A leucine flanked by two glycines stood out from a helix at the binding site of this target, a polymerase nucleotidyl transferase domain-containing protein from Pseudomonadota. Every structure and binding effect described here was computed, and none was measured at the bench.

The target sequence: MDKDLVIAKLREHQDELRAAGAEHVSIFGSVARGEATEGSDLDLLVTFSEPVTRSGLGFIGAMSDLKALVDGITGAQSVDIVPGPVTPRSARGERLHRNIERDRADAY

The starting design, a helical minibinder of 94 residues: SEERYKRLMKNLRSAKKFLKSSKPEASEYLGYPAPKAIEDLKEAKKLKKEIYGGKETEEEKEDKKDMKEFIKEFMERVKDDKELSKELEELLNQ

That leucine, the target's L57, lay against the binder's N11, L12, D40 and F70, while the nearby target I60 met the binder's A15, F18, L30, P33 and F74. The binder's first loop and the start of its second helix reached across to the target's strands, which carried acidic D43 and D80 and nonpolar V82 and P83. Each mutant was made from the parent, meaning the best design so far.

The first mutant was F18->V/E28->L. In helix 1, F18 had covered the target's I60, M63 and S64; in helix 2, E28 had hydrogen-bonded to target S90 and touched G93. The predicted effect was strongly negative. Valine fell short of M63, leucine found no lasting partner, and the binder shifted, pulling its S14 off the target. Lost bulk, the lost hydrogen bond or both may have been responsible.

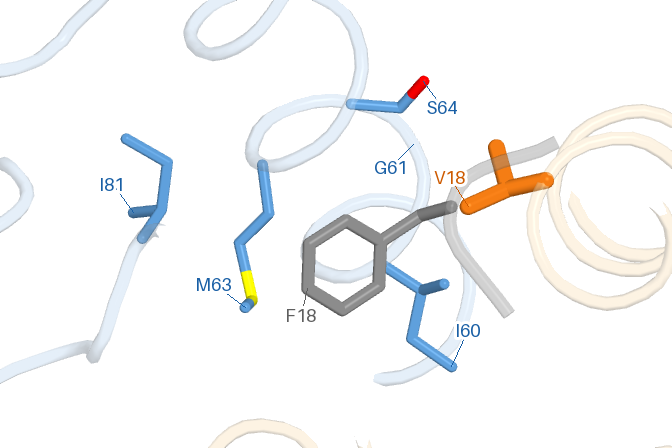
F18->V, with the old side chain in gray, the new one in orange, and target residues including I60, M63 and S64 in blue. Only one of the repeated predictions is pictured each time, with dashes for its possible hydrogen bonds; the text goes by what most predictions agree on, which may be fewer bonds.

Y29->V/A37->V changed helix 2, where Y29 had rested on the target's V82 and P83 and hydrogen-bonded to the I81 backbone, and A37 had touched target G56. This mutant scored below the parent. Both valines kept the packing partners, but the hydrogen bond went, as did the salt bridge from binder K23 to target D43. Those polar losses were a plausible cause.

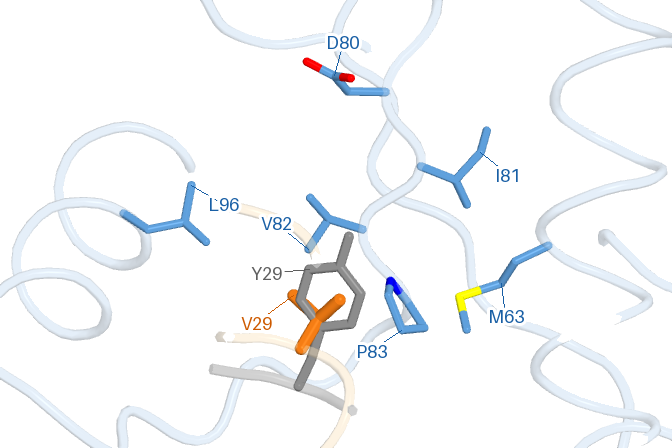
Y29->V beside the target's I81, V82 and P83.

Before N11->M/A15->T/P24->I, the binder's N11 had lain on target L57 and G58 and its A15 on I60, while P24 in the loop had grazed target R92. The edits were predicted to impair binding. Isoleucine reached target D80 and threonine kept I60, but methionine lost G58, and the binder's L12 and S14 lost their contacts. The larger side chains may have pushed helix 1 away.

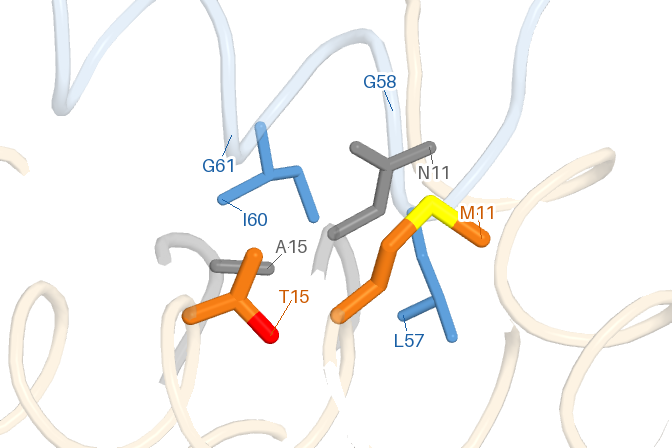
N11->M/A15->T facing the target's L57, G58 and I60.

S21->W/K23->N replaced a serine that had brushed target K67 and a loop lysine that had touched target D80 and formed salt bridges with D41 and D43. The pair was predicted to be harmless, though no better, and was not kept. Tryptophan leaned on K67 and asparagine hydrogen-bonded to D80, perhaps making up for the lost charge pairing.

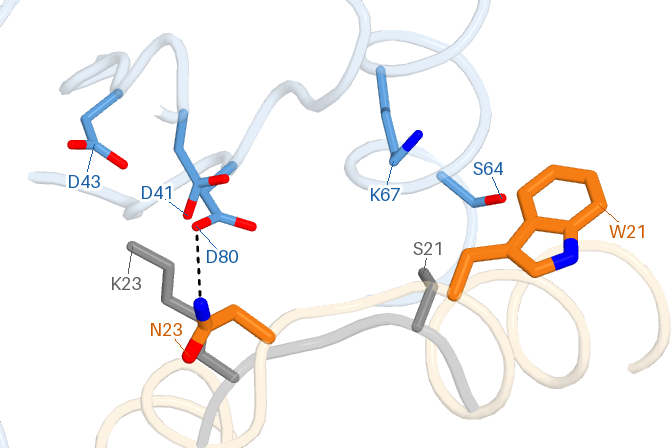
S21->W/K23->N near the target's D41, D43, K67 and D80.

In A26->Y/E28->D, the loop alanine had lacked a stable partner, and the glutamate had engaged target S90 and G93. The predicted effect was positive, and this mutant became the parent. Y26 settled among the target's F28, D80, V82 and L96 and hydrogen-bonded to D43. The shorter D28 kept the glutamate's partners and added packing and a hydrogen bond to the backbone of target R89, although binder L30 left I60. A ring with a polar tip seemed well suited to this partly greasy, partly acidic patch, but either edit could have supplied the gain.

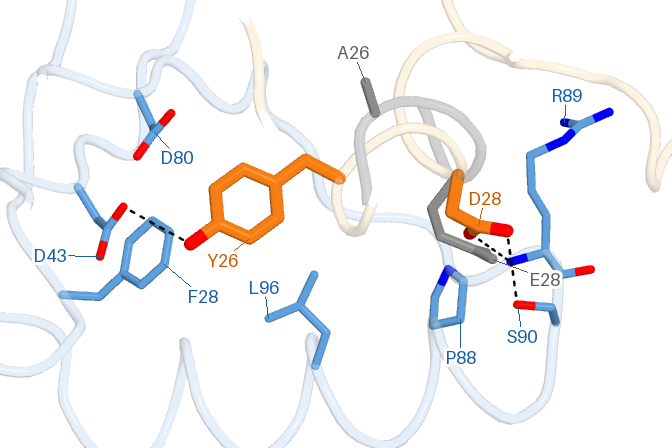
A26->Y/E28->D among the target's F28, D43, D80, R89, S90 and L96.

D28->L/Y32->E/K36->R ran along helix 2. D28 had bonded to target R89 and S90, Y32 had covered target T53 and F59, and K36 had lain along target R54 to G56. Together the edits were predicted to be harmful. Leucine touched only target R92 and glutamate held nothing steadily, while arginine bonded to the T53 backbone. That bond probably could not repay the lost hydrogen bonds and aromatic packing.

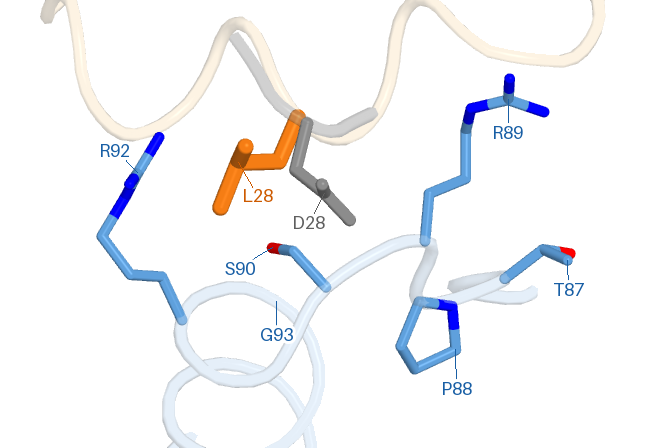
D28->L beside the target's R89, S90 and R92.

N11->D/A37->V altered an asparagine on target L57 and G58 and an alanine on target G56. It scored level with the parent and was set aside. Both new residues kept the same partners, suggesting that this end of the target helix tolerated a negative charge and a little more bulk.

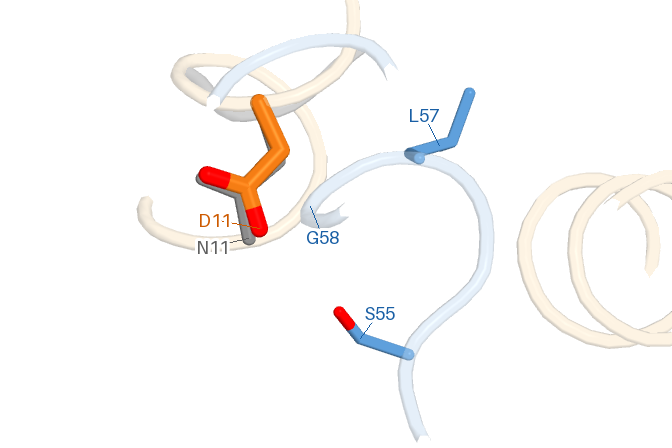
N11->D near the target's S55, L57 and G58.

N11->D/S14->A/G31->Y combined the same asparagine edit with changes to S14, which had touched target G61, and G31, which had hardly reached target R89. This combination was predicted to improve binding, and all three edits passed into the new parent. D11 kept L57 and G58, A14 sat on G61 with a backbone hydrogen bond to target S64, and Y31 lay against R89. Binder L30 regained I60, while Y26 slipped off target F28. The new ring may have helped, as may replacing serine and glycine with better helix formers, but no edit was tested alone.

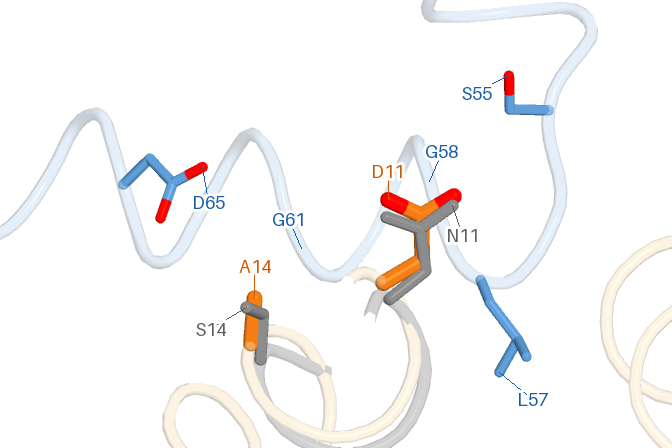
N11->D/S14->A opposite the target's L57, G58, G61 and D65.

In Y29->T/I51->L, the tyrosine had by now spread over the target's V82, P83, V86 and L96, whereas I51 had no regular target partner. The mutant scored below the parent. Threonine reached only P83 and L51 stayed out of contact, so reduced cover of that nonpolar patch was the likelier cause.

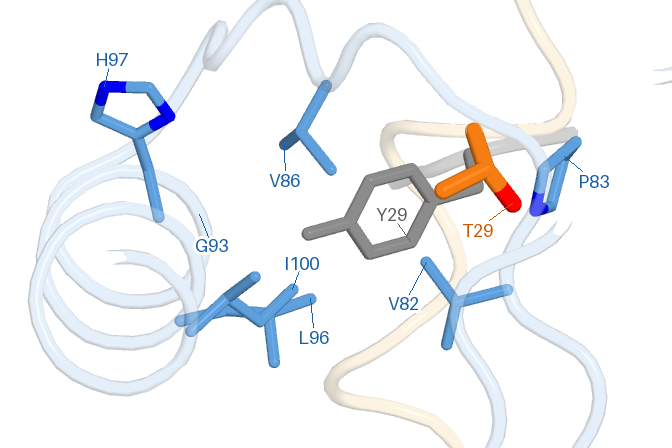
Y29->T over the target's V82, P83, V86 and L96.

D11->P/L12->P/K36->R changed two helix 1 residues that had flanked target L57, plus the lysine on target S55 and G56. It was predicted to impair binding severely. P11 touched L57 and G61, P12 scarcely met L57, and arginine kept only G56; the binder's A14 and A15 also lost their contacts. Proline lacks the amide hydrogen that a helix needs, so two in succession probably distorted helix 1.

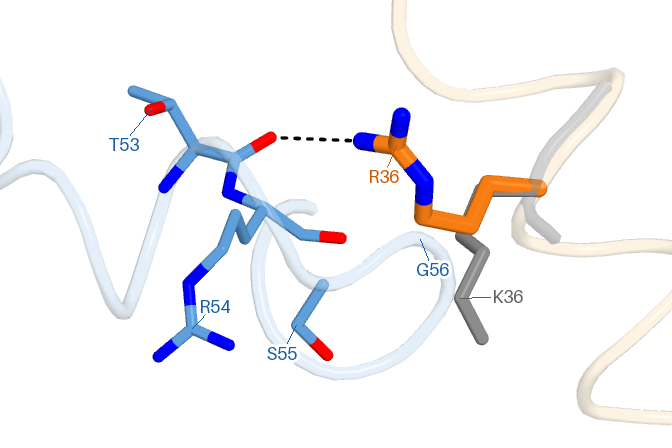
K36->R alongside the target's T53, R54, S55 and G56.

Y29->T/E89->Q again replaced the tyrosine on the target's nonpolar patch, now with a helix 4 glutamate that had made no steady contact. The predicted effect was negative. Threonine held target V82 and P83 but missed V86 and L96, and glutamine found no partner, which again pointed to the missing ring.

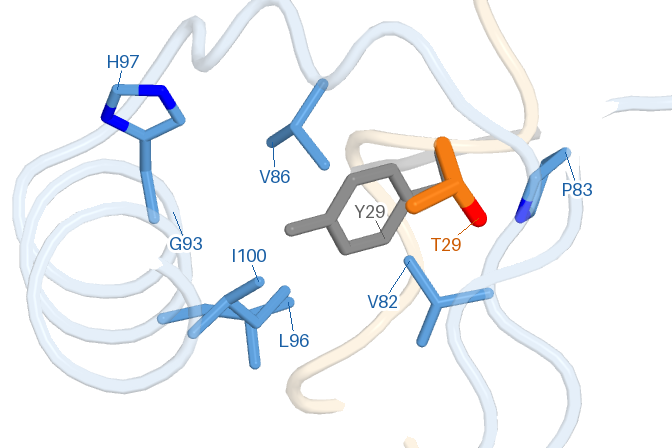
Y29->T with the target's V82, P83, V86 and L96 around it.

Before D11->N/S21->T/Y32->G, the three positions had touched, respectively, the target's L57 and G58, its K67, and its F59. This mutant scored far below the parent. Asparagine kept its partners, threonine drew back from K67, glycine lost F59, and binder A14 lost its bond to S64. The glycine was the main suspect, since it removed aromatic packing and could also have loosened helix 2.

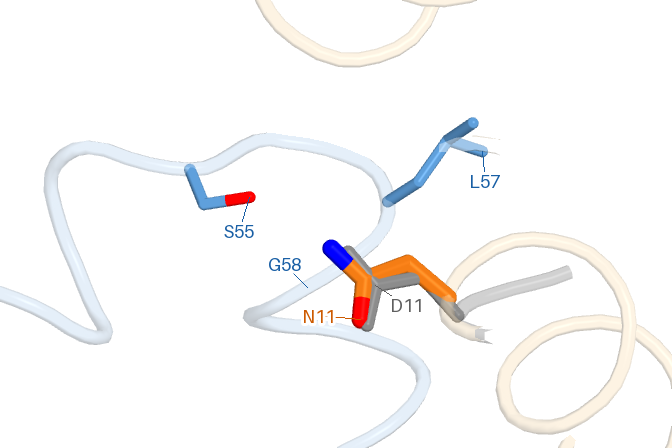
D11->N next to the target's S55, L57 and G58.

In K17->S/Y31->K/F70->W, K17 had skimmed target S64, Y31 had rested on target R89, and F70 in helix 3 had met target L57. The set was predicted to be harmful. Each replacement kept the same partner, so the contacts did not explain the loss. Charge repulsion between lysine and R89, or crowding by tryptophan, remained possibilities.

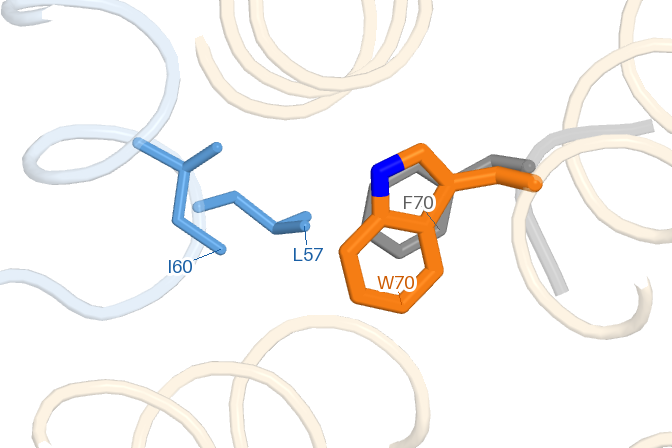
F70->W near the target's L57 and I60.

Y29->T/F74->Y paired the edit over the target's V82 patch with one in helix 3, where F74 had touched target I60. The predicted effect was neutral, and the parent stayed. Threonine touched only P83, Y74 kept I60, and binder L30 lost it. The new tyrosine may have offset the cost seen in the other threonine mutants, though the contacts did not show how.

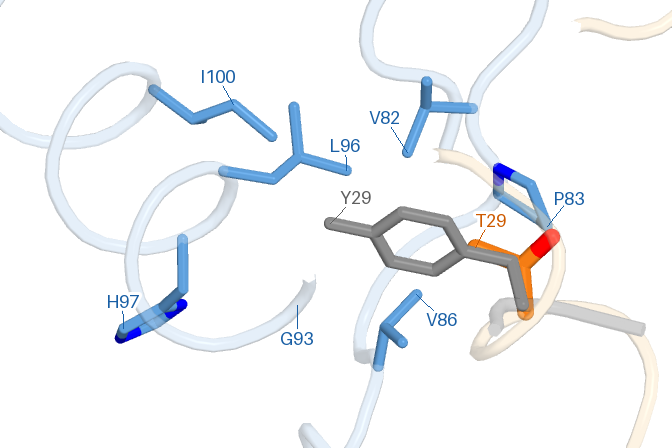
Y29->T facing the target's V82, P83, V86 and L96.

L12->H/Y29->H/D40->K replaced the leucine on target L57, the tyrosine on the nonpolar patch, and a helix 2 aspartate that had hydrogen-bonded to the backbone of target G56 and L57. It was predicted to be very harmful. H12 only grazed L57, H29 met target M63, V82 and P83, and K40 lay on S55 and L57 without those bonds. The binder's A14, Y26 and D28 also lost hydrogen bonds. Aspartate can cap exposed amides at the start of a helix and lysine cannot, which probably contributed.

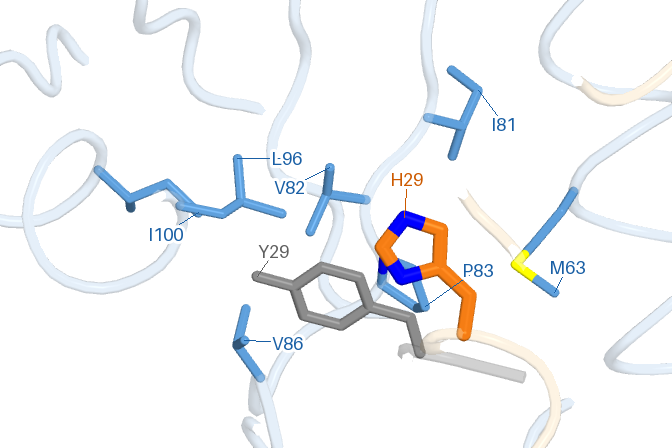
Y29->H among the target's M63, V82, P83 and L96.

With S21->T/A37->V, the old serine had touched target K67 and the alanine target G56 and L57. The mutant scored about the same as the parent and was not carried forward. Threonine only brushed target K67 and D80, and valine kept both partners. Small gains and losses of packing elsewhere may have cancelled out.

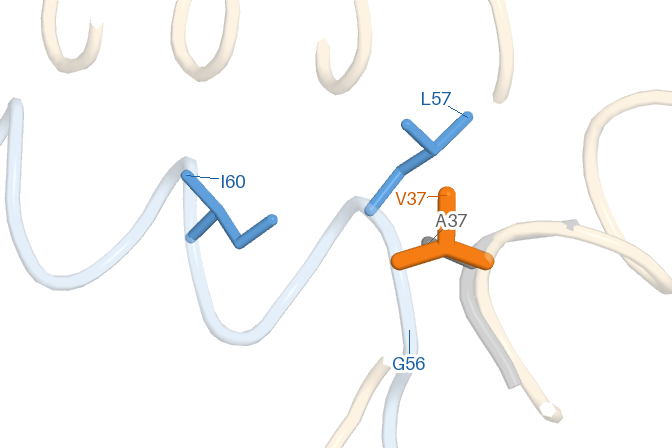
A37->V beside the target's G56, L57 and I60.

Of the residues changed in K20->Q/Y32->E/E89->Q, only Y32 had held a steady contact, with target F59. Binding was predicted to be impaired. None of the new side chains engaged the target consistently, suggesting that a carboxylate was a poor substitute for a ring beside phenylalanine.

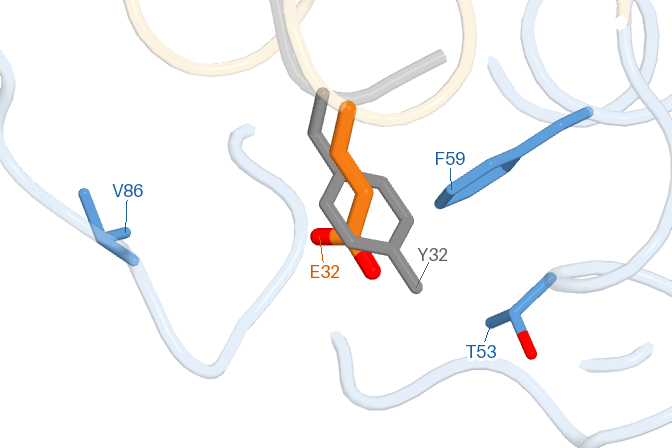
Y32->E near the target's T53, F59 and V86.

In L8->T/A14->L/D28->Y, L8 had grazed target L57, A14 had met target G61 and S64, and D28 had bonded to target R89 and S90. The edits were predicted to be harmless but brought no gain, so the parent stood. T8 remained marginal, L14 extended to target D65, and Y28 lay on target V82, P88, G93 and L96, while binder Y29 lost V82 and L96. New packing apparently balanced the lost bonds, with the neighbouring tyrosines competing for one surface.

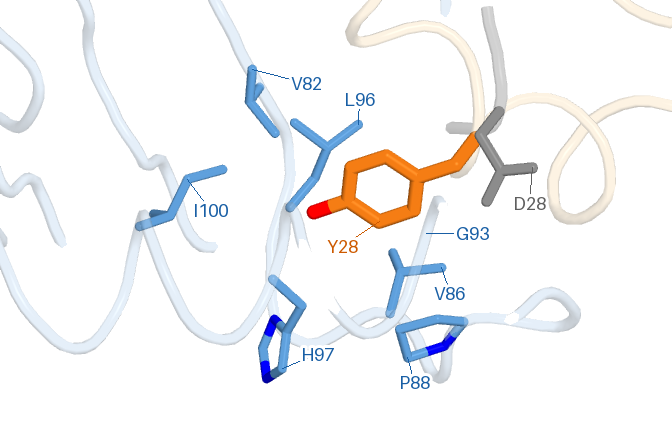
D28->Y against the target's V82, P88, G93 and L96.

The best design carried N11->D/S14->A/A26->Y/E28->D/G31->Y and scored far above the starting design, with a confidently predicted interface.

Its sequence: SEERYKRLMKDLRAAKKFLKSSKPEYSDYLYYPAPKAIEDLKEAKKLKKEIYGGKETEEEKEDKKDMKEFIKEFMERVKDDKELSKELEELLNQ

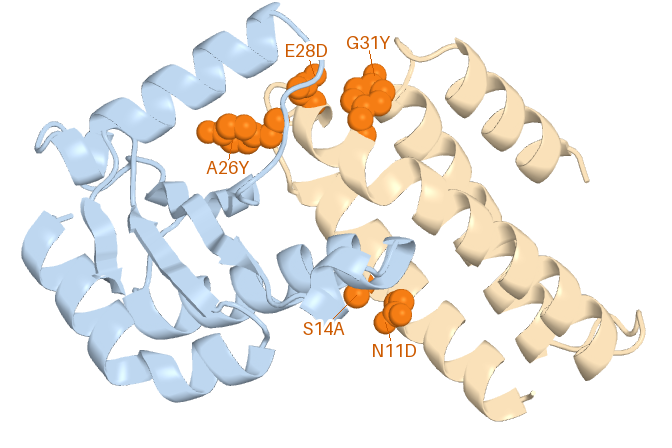
The final complex, with the target in pale blue, the binder in pale orange, and side chains that differ from the start as orange spheres.

Along the target helix bearing L57, F59 and I60, the predictions favored nonpolar cover from the binder's L12, F18, L30, P33, F70 and F74, with an aromatic ring at position 32 and an aspartate at 40 bonding to the target backbone. Binder position 11 accepted asparagine or aspartate, and the alanines at 14 and 37 had room to grow.

Over the target's strands and adjoining loop, they favored tyrosine at binder position 26 reaching D43, aspartate at 28 bonding to R89 and S90, and tyrosine at 31 against R89. Tyrosine was also tolerated at 28, and was generally preferred at 29 over the target's V82 and P83.

The predictions disfavored prolines in helix 1, valine at 18, leucine at 28, glutamate or glycine at 32, and lysine at 31 or 40. Because every mutant combined edits, each of these preferences for a single position remained an inference.